Researcher: How does a nanobody grip a surface where greasy side chains sit among charged ones and exposed backbone? The target is the RteC protein from Bacteroidales.

Target sequence: MNRYGDTYPLKPHAYKRCWTGAVVELVELIYALHEMKRIDNGEIAMNELAGFFGELFGIRLDARNLYDAYTDIKRRKGDSRTYFLDKLRERLNLRMQRDDEKERERRR

Starting nanobody: QVQLVESGGGLVQAGDSLRLSCAASGRDFFELEMGWFRQAPGKERERVASISGYGLFIDYADSVKGRFTISRDNAKRTLYLQMNTLKPEDTAVYYCAALDMDDNLYWGQGTQVTVSS

The two are predicted to dock like this:
């Protein structure tokens, strides 16, 4: 009997994406997405949204560990409470700056 | 603990459609990976379709691809199997199954589907 086989309702899916950063960073992102209300017209519950991301990345994100991670985010000292979102913004802007420089080099 | 109750089986003719339902009670429905199995007389139980807790991953047995559709309504705590273009070889007892996050496996009592030629 293989470990994913004949006695279980699911097969392992062929592709599994891995979150390689800290789980608290993912939780910060998920909370920000939930506040934007762009998923299901803002009607999706926070724990449902987090469960969806957890399923995508093979990480358990239940109500308890979401609360614990959110509490850690709020209690950050020496950093921005939203340091990961701040970094996301910075990294995207840097990408656009590099793309702009490449375009200018092509016109020379 | 999780309890599963199937419904919607019956006697139909080849080419007809049926929709099976499985009501789940107990712990959080979102945490359950679920599926449908079937067992014809004298045969081993076989997986028909499966769906992950939040619906991101769905799988079908080759014999039912394109004819059957698994879905779940997490607000109603219900799993569905829409069976179209039924064939006599689909005749079986259909079982709802659920796997929780601790790898405990739960089965319903089954619902009979009979497809006459």
């Amino acid at each position: 009997m293989n470990r994913y086989g004949d006695t279980y309702p699911l097969k392992p899916h062929a592709y599994k994406r891995c979150w390689t950063g800290a789980v608290v960073e993912l939780v910060e992102l998920i909370y920000a997405l939930h506040e934007m209300k762009r998923i299901d017209n803002g009607e999706i519950a926070m724990n449902e949204l987090a469960g969806f991301f957890g399923e995508l990345f093979g990480i358990r994100l239940d109500a308890r560990n979401l609360y614990d991670a959110y509490t850690d985010i709020k209690r950050r000292k020496g950093d921005s409470r939203t340091y990961f979102l701040d970094k996301l913004r910075e990294r995207l802007n840097l990408r656009m700056q590099r793309d702009d420089e490449k375009e200018r080099e092509r016109r020379r | 603990q999780v309890q599963l109750v199937e419904s919607g089986g019956g006697l139909v003719q080849a080419g007809d459609s049926l929709r099976l339902s499985c009501a789940a009670s107990g712990r959080d429905f979102f945490e359950l990976e679920m599926g449908w199995f079937r067992q014809a007389p004298g045969k081993e139980r076989e997986r028909v379709a499966s769906i992950s807790g939040y619906g991101l991953f769905i799988d079908y047995a080759d014999s039912v691809k394109g004819r059957f559709t698994i879905s779940r309504d997490n607000a109603k705590r219900t799993l569905y199997l829409q069976m179209n273009t039924l064939k006599p070889e689909d005749t079986a007892v259909y079982y709802c199954a659920a796997l929780d996050m601790d790898d405990n496996l739960y089965w319903g009592q089954g619902t009979q589907v009979t497809v006459s030629s």

Modeller: It has to cover the greasy parts while satisfying any polar groups it buries, and the starting design has no reliable binding pose. Every structure and binding change here is computed, and none is confirmed by measurement. Numbering runs sequentially along each chain, not by an antibody scheme. Each round is compared with the parent sequence, the best design so far.

Researcher: Do E33P in CDR1 and Y54L in CDR2 compromise recognition of the target?

Modeller: Yes, predicted recognition is compromised. Neither design settles into a trustworthy pose, so contacts cannot explain why. The parent sequence stays.

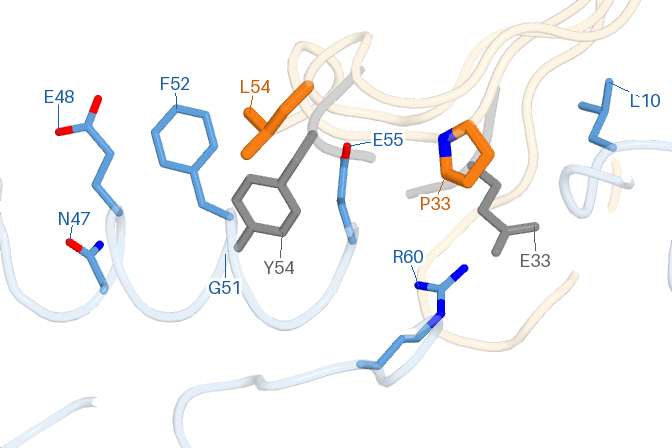
E33P and Y54L near target L10, E48, F52 and E55, with old side chains gray, new ones orange and target residues blue. In every panel, a dashed line is a polar contact in that particular model; some don't hold up in repeat predictions, and the text doesn't count them.

Researcher: How would you characterise the impact of E33F with F57Y, in CDR2, on the bound state?

Modeller: The modelled bound state is stabilised, and both edits carry forward. A pose emerges with binder F33 against target loop residues L10, K11 and P12. Binder Y57 meets target P12, Y15, K16 and E55, and hydrogen-bonds to the K16 backbone. Rings plausibly suit this proline-containing loop, but neither edit can take sole credit.

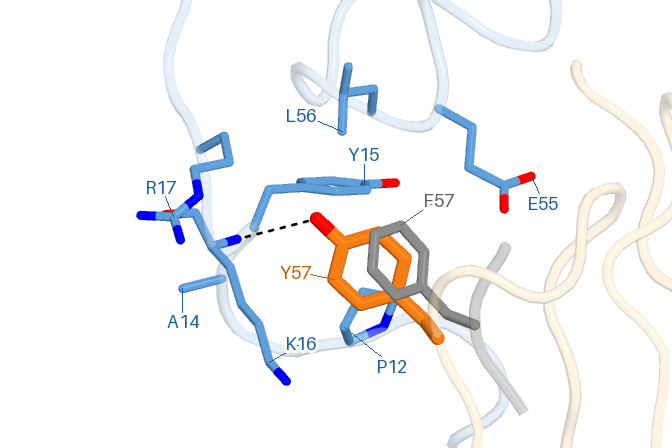
F57Y with target P12, Y15, K16 and E55.

Researcher: My colleague thinks S52D with L99F binds more poorly than the parent sequence. Is that true?

Modeller: Yes, predicted binding is far poorer, and the pose becomes uncertain. Binder S52 in CDR2 hydrogen-bonds to target E55, which an aspartate might repel. Binder L99 in CDR3 rests against target L10 and K11, where a ring might not fit.

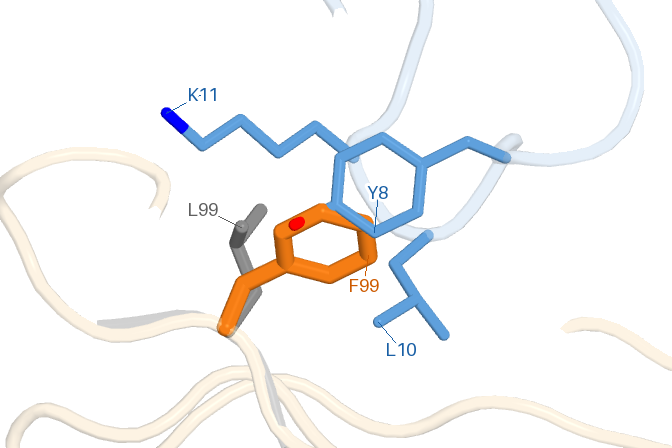
L99F laid onto the earlier pose, with target Y8, L10 and K11.

Researcher: Suppose I introduce Y57L and L99W. What happens to binding?

Modeller: Predicted binding decreases sharply, with no dependable pose. Leucine lacks binder Y57's ring and hydroxyl, while tryptophan may crowd target L10 and K11. Either could be responsible.

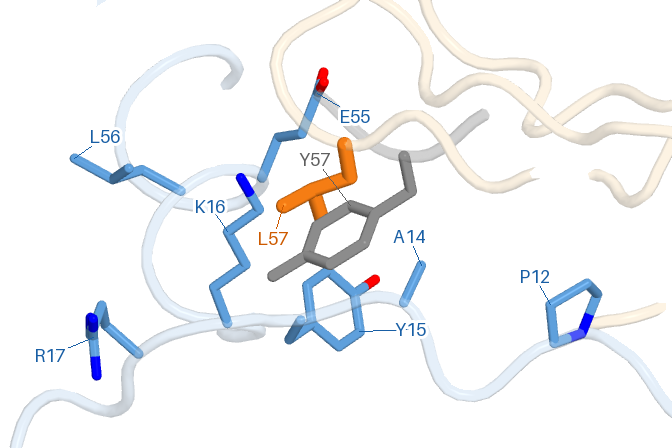
Y57L with target P12, Y15, K16 and E55.

Researcher: Do F33Y and Y54L strengthen binding?

Modeller: No, computed binding gets weaker and the pose is unresolved. Binder Y54 lies on target helix residues E48, G51, F52 and E55, and hydrogen-bonds to the E48 backbone. Leucine may cover that patch poorly, or the added hydroxyl at binder position 33 may suit the target loop badly.

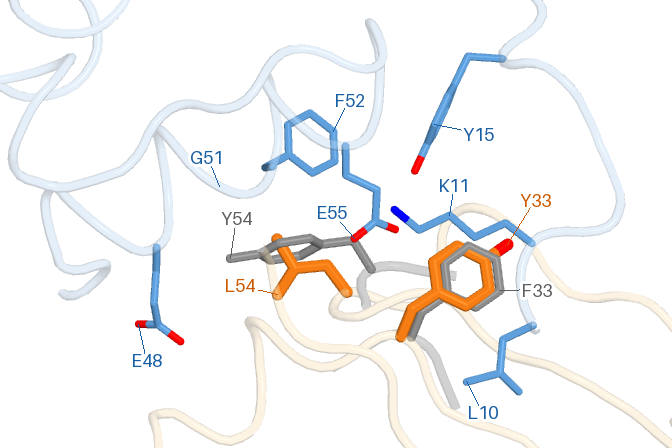
F33Y and Y54L with target L10, K11, E48, G51, F52 and E55.

Researcher: Do F33L and L56R compromise recognition?

Modeller: Yes, severely in the prediction, which offers no clear placement. Binder L56 in CDR2 touches the target's F52, E55 and L56. Arginine would bring charge into a largely greasy patch, which may be costly despite the nearby glutamate. Losing the binder's F33 ring could also contribute.

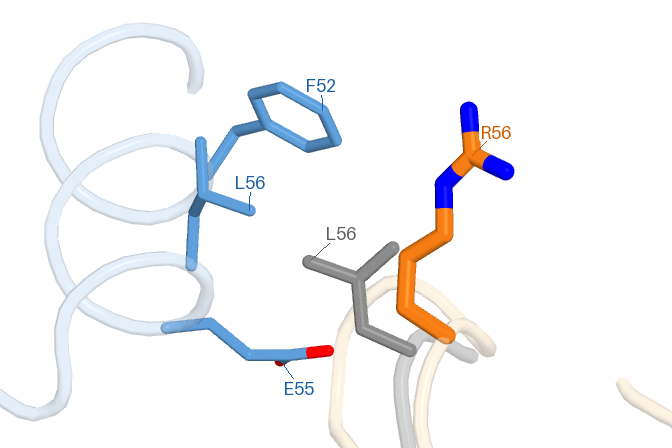
Binder L56R laid onto the earlier pose, with target F52, E55 and L56.

Researcher: How does L99E affect the bound state?

Modeller: It is predicted to be stabilised, and L99E joins the parent sequence. Glutamate keeps leucine's contacts with target L10 and K11, reaches Y8, and hydrogen-bonds to the L10 backbone. Nearby, binder D100 gains a backbone hydrogen bond to target K11, while binder D103 and L105 meet target Y8 and P9, respectively. The polar tip probably helps draw CDR3 onto this loop.

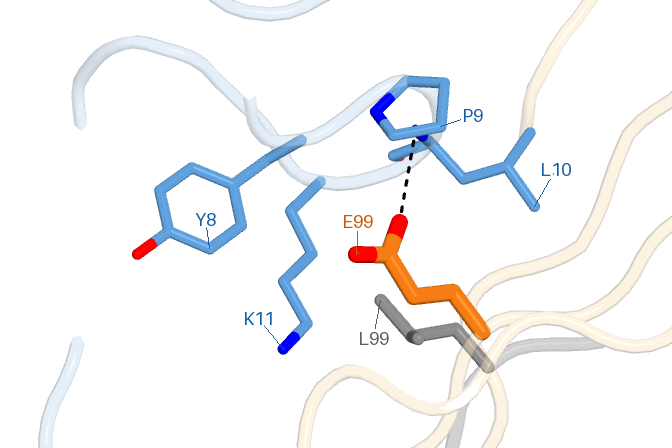
L99E with target Y8, P9, L10 and K11.

Researcher: Does F33L with L105V bind more poorly, as my colleague suspects?

Modeller: Yes, the prediction agrees with your colleague. Binder L33 still touches target L10 and K11 but misses P12, and binder V105 loses target P9. Binder D100's backbone hydrogen bond also goes. Reduced loop coverage seems to outweigh gains elsewhere, including a salt bridge from binder E99 to target K11.

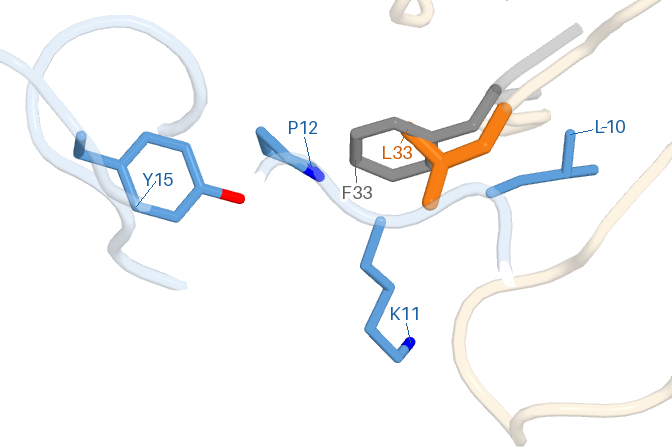
F33L with target L10, K11, P12 and Y15.

Researcher: What happens if I introduce L56T and E99A?

Modeller: Expected binding decreases greatly, and no convincing pose remains. Threonine offers less greasy surface to target F52 and L56, and alanine cannot make glutamate's hydrogen bond to the target L10 backbone. Both losses may matter.

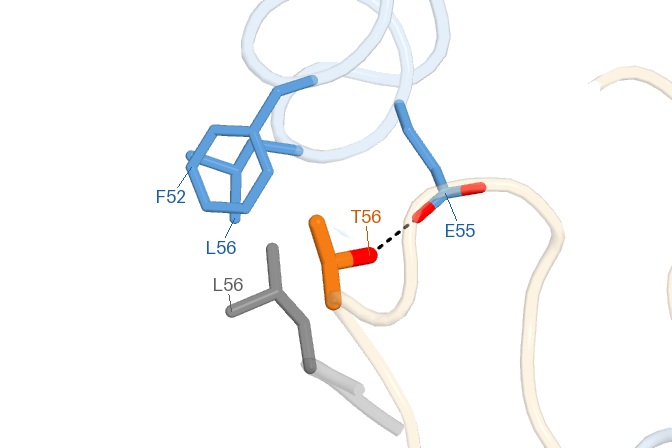
Binder L56T with target F52, E55 and L56.

Researcher: Does D28P in CDR1 strengthen binding?

Modeller: No, predicted binding stays about the same, so the parent sequence is kept. Neither residue holds a lasting contact with the target, which may explain the indifference, although binder F30 now touches target N47.

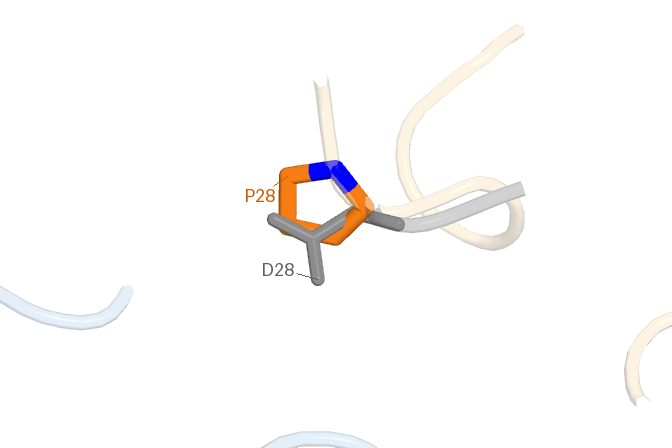
D28P, with no target residue close enough to draw.

Researcher: Do Y54F and D102Y compromise recognition?

Modeller: No, predicted recognition improves, and both carry forward. Binder F54 gives up the hydrogen bond to the target E48 backbone but keeps the helix packing. In CDR3, binder position 102 trades a salt bridge with target R60 for packing against R60 and D62 and a hydrogen bond to D62. Binder D28 and F30 also engage target N47, while binder G55 loses its backbone bond to target E55. The edits' contributions cannot be separated.

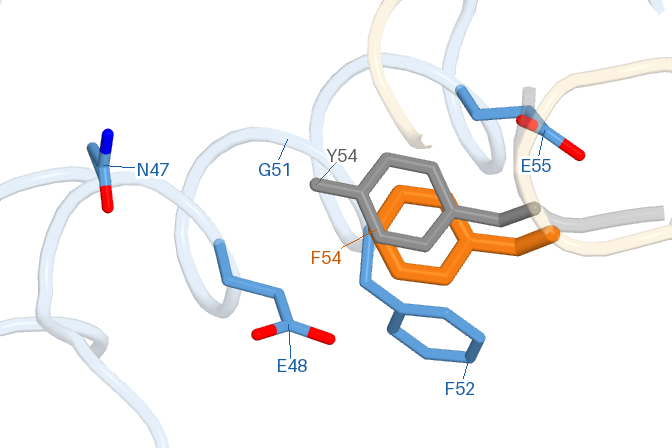
Y54F with target N47, E48, G51, F52 and E55.

Researcher: How would you characterise the bound state with G35W and A98F?

Modeller: It is strongly destabilised in the model. Binder G35 in CDR1 and A98 in CDR3 only graze target L10, and the rings add no firm contact. The pose shifts: binder F33 loses target L10, and binder Y57 loses target P12 and the K16 backbone bond. The added bulk probably displaces the binding loops.

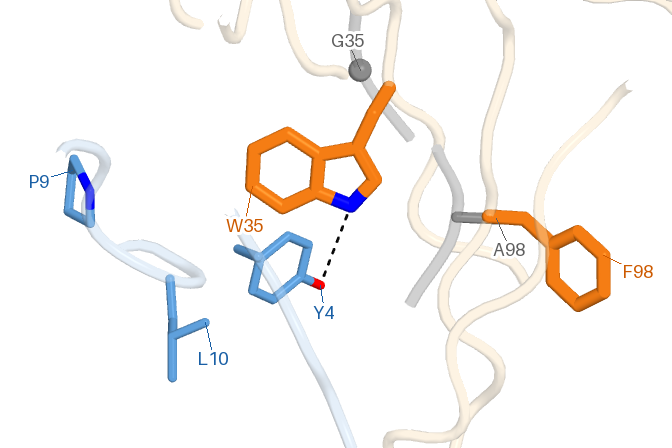
G35W and A98F with target Y4, P9 and L10.

Researcher: My colleague expects poorer binding from G53F with Y102K. Your opinion?

Modeller: Yes, it is predicted to be poorer. Binder position 53 in CDR2 keeps its backbone hydrogen bond to target E55, but binder K102 loses tyrosine's hold on target R60 and D62, perhaps through repulsion from the arginine. Binder M101 also leaves target D62, and CDR1 leaves target N47. Either edit could contribute.

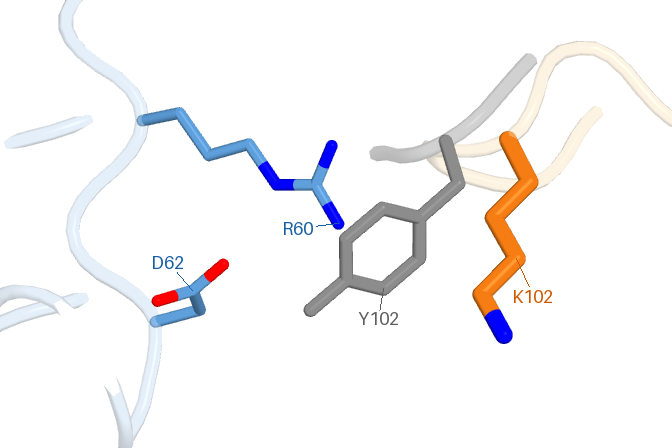
Y102K with target R60 and D62.

Researcher: If I introduce F54L alone, what happens?

Modeller: Predicted binding decreases steeply, and the nanobody can no longer be placed reliably. A flat ring probably fits over target G51, between E48, F52 and E55, in a way that branched leucine cannot. That agrees with both earlier rounds containing Y54L.

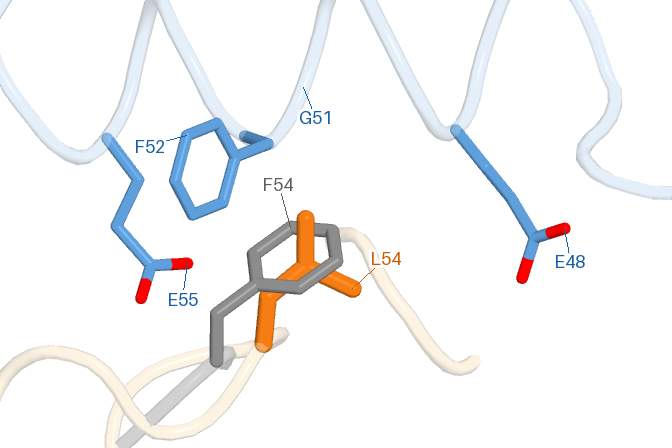
F54L with target E48, G51, F52 and E55.

Researcher: Does F33P strengthen binding?

Modeller: No, modelled binding gets far weaker. Like leucine, proline keeps target L10 and K11 but misses P12. It may also reshape CDR1: despite some new contacts elsewhere, binder D28 and F30 lose their hold on the target helix, and binder E31 approaches the like-charged target E48.

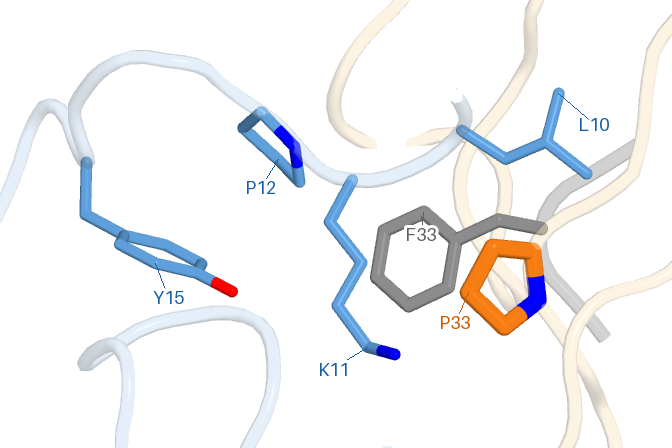
F33P with target L10, K11, P12 and Y15.

Researcher: Does Y57D compromise recognition?

Modeller: Yes, predicted recognition is badly compromised. Aspartate forms a salt bridge with target K16 but gives up tyrosine's broad packing and its bond to the K16 backbone. Binder E99 and D100 also lose their hydrogen bonds to the target loop. Charge pairing apparently cannot replace that fit.

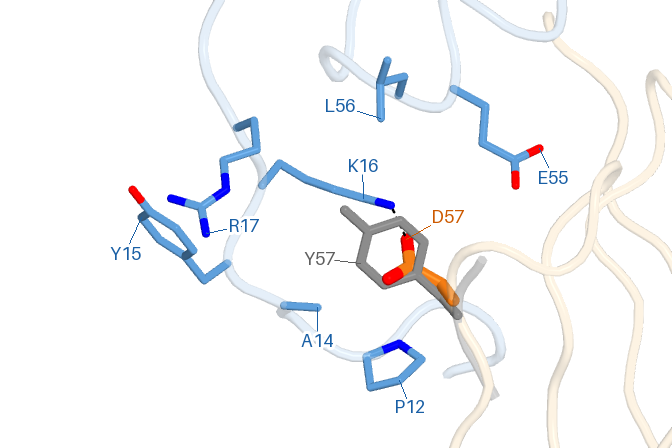
Y57D with target P12, Y15, K16 and E55.

Researcher: Which design is best overall?

Modeller: The one carrying E33F, Y54F, F57Y, L99E and D102Y. It is predicted to bind far better than the start, with moderate confidence in its interface.

Final sequence: QVQLVESGGGLVQAGDSLRLSCAASGRDFFELFMGWFRQAPGKERERVASISGFGLYIDYADSVKGRFTISRDNAKRTLYLQMNTLKPEDTAVYYCAAEDMYDNLYWGQGTQVTVSS

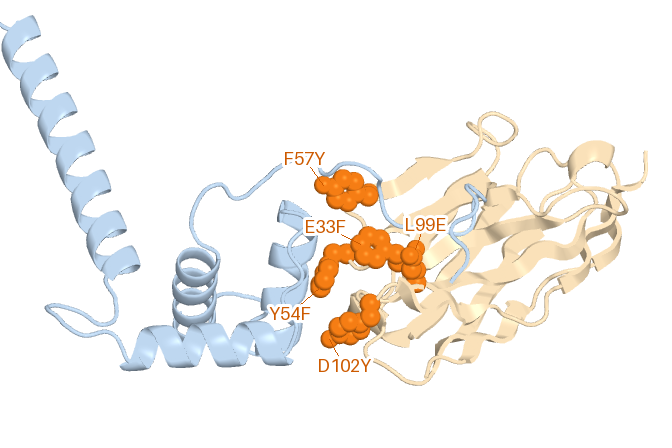
The final complex, with the target pale blue, the binder pale orange and side chains that differ from the start as orange spheres.

Researcher: What does this target want from a binder?

Modeller: On the target loop from L10 to K16, the predictions favor phenylalanine at binder position 33, tyrosine at 57 and glutamate at 99, combining packing with hydrogen bonds to the target backbone. On the helix, they favor an aromatic ring at binder 54. Paired edits also suggest keeping binder L56 beside it, S52 against target E55, and Y102 against target R60 and D62.

The predictions disfavor proline at binder 33, leucine at 54 and aspartate at 57, even though that aspartate gains a salt bridge. Less certainly, because these edits come in pairs, they argue against an acid at binder 52, positive charge at 56 or 102, and bulky rings at 35, 98 or 99.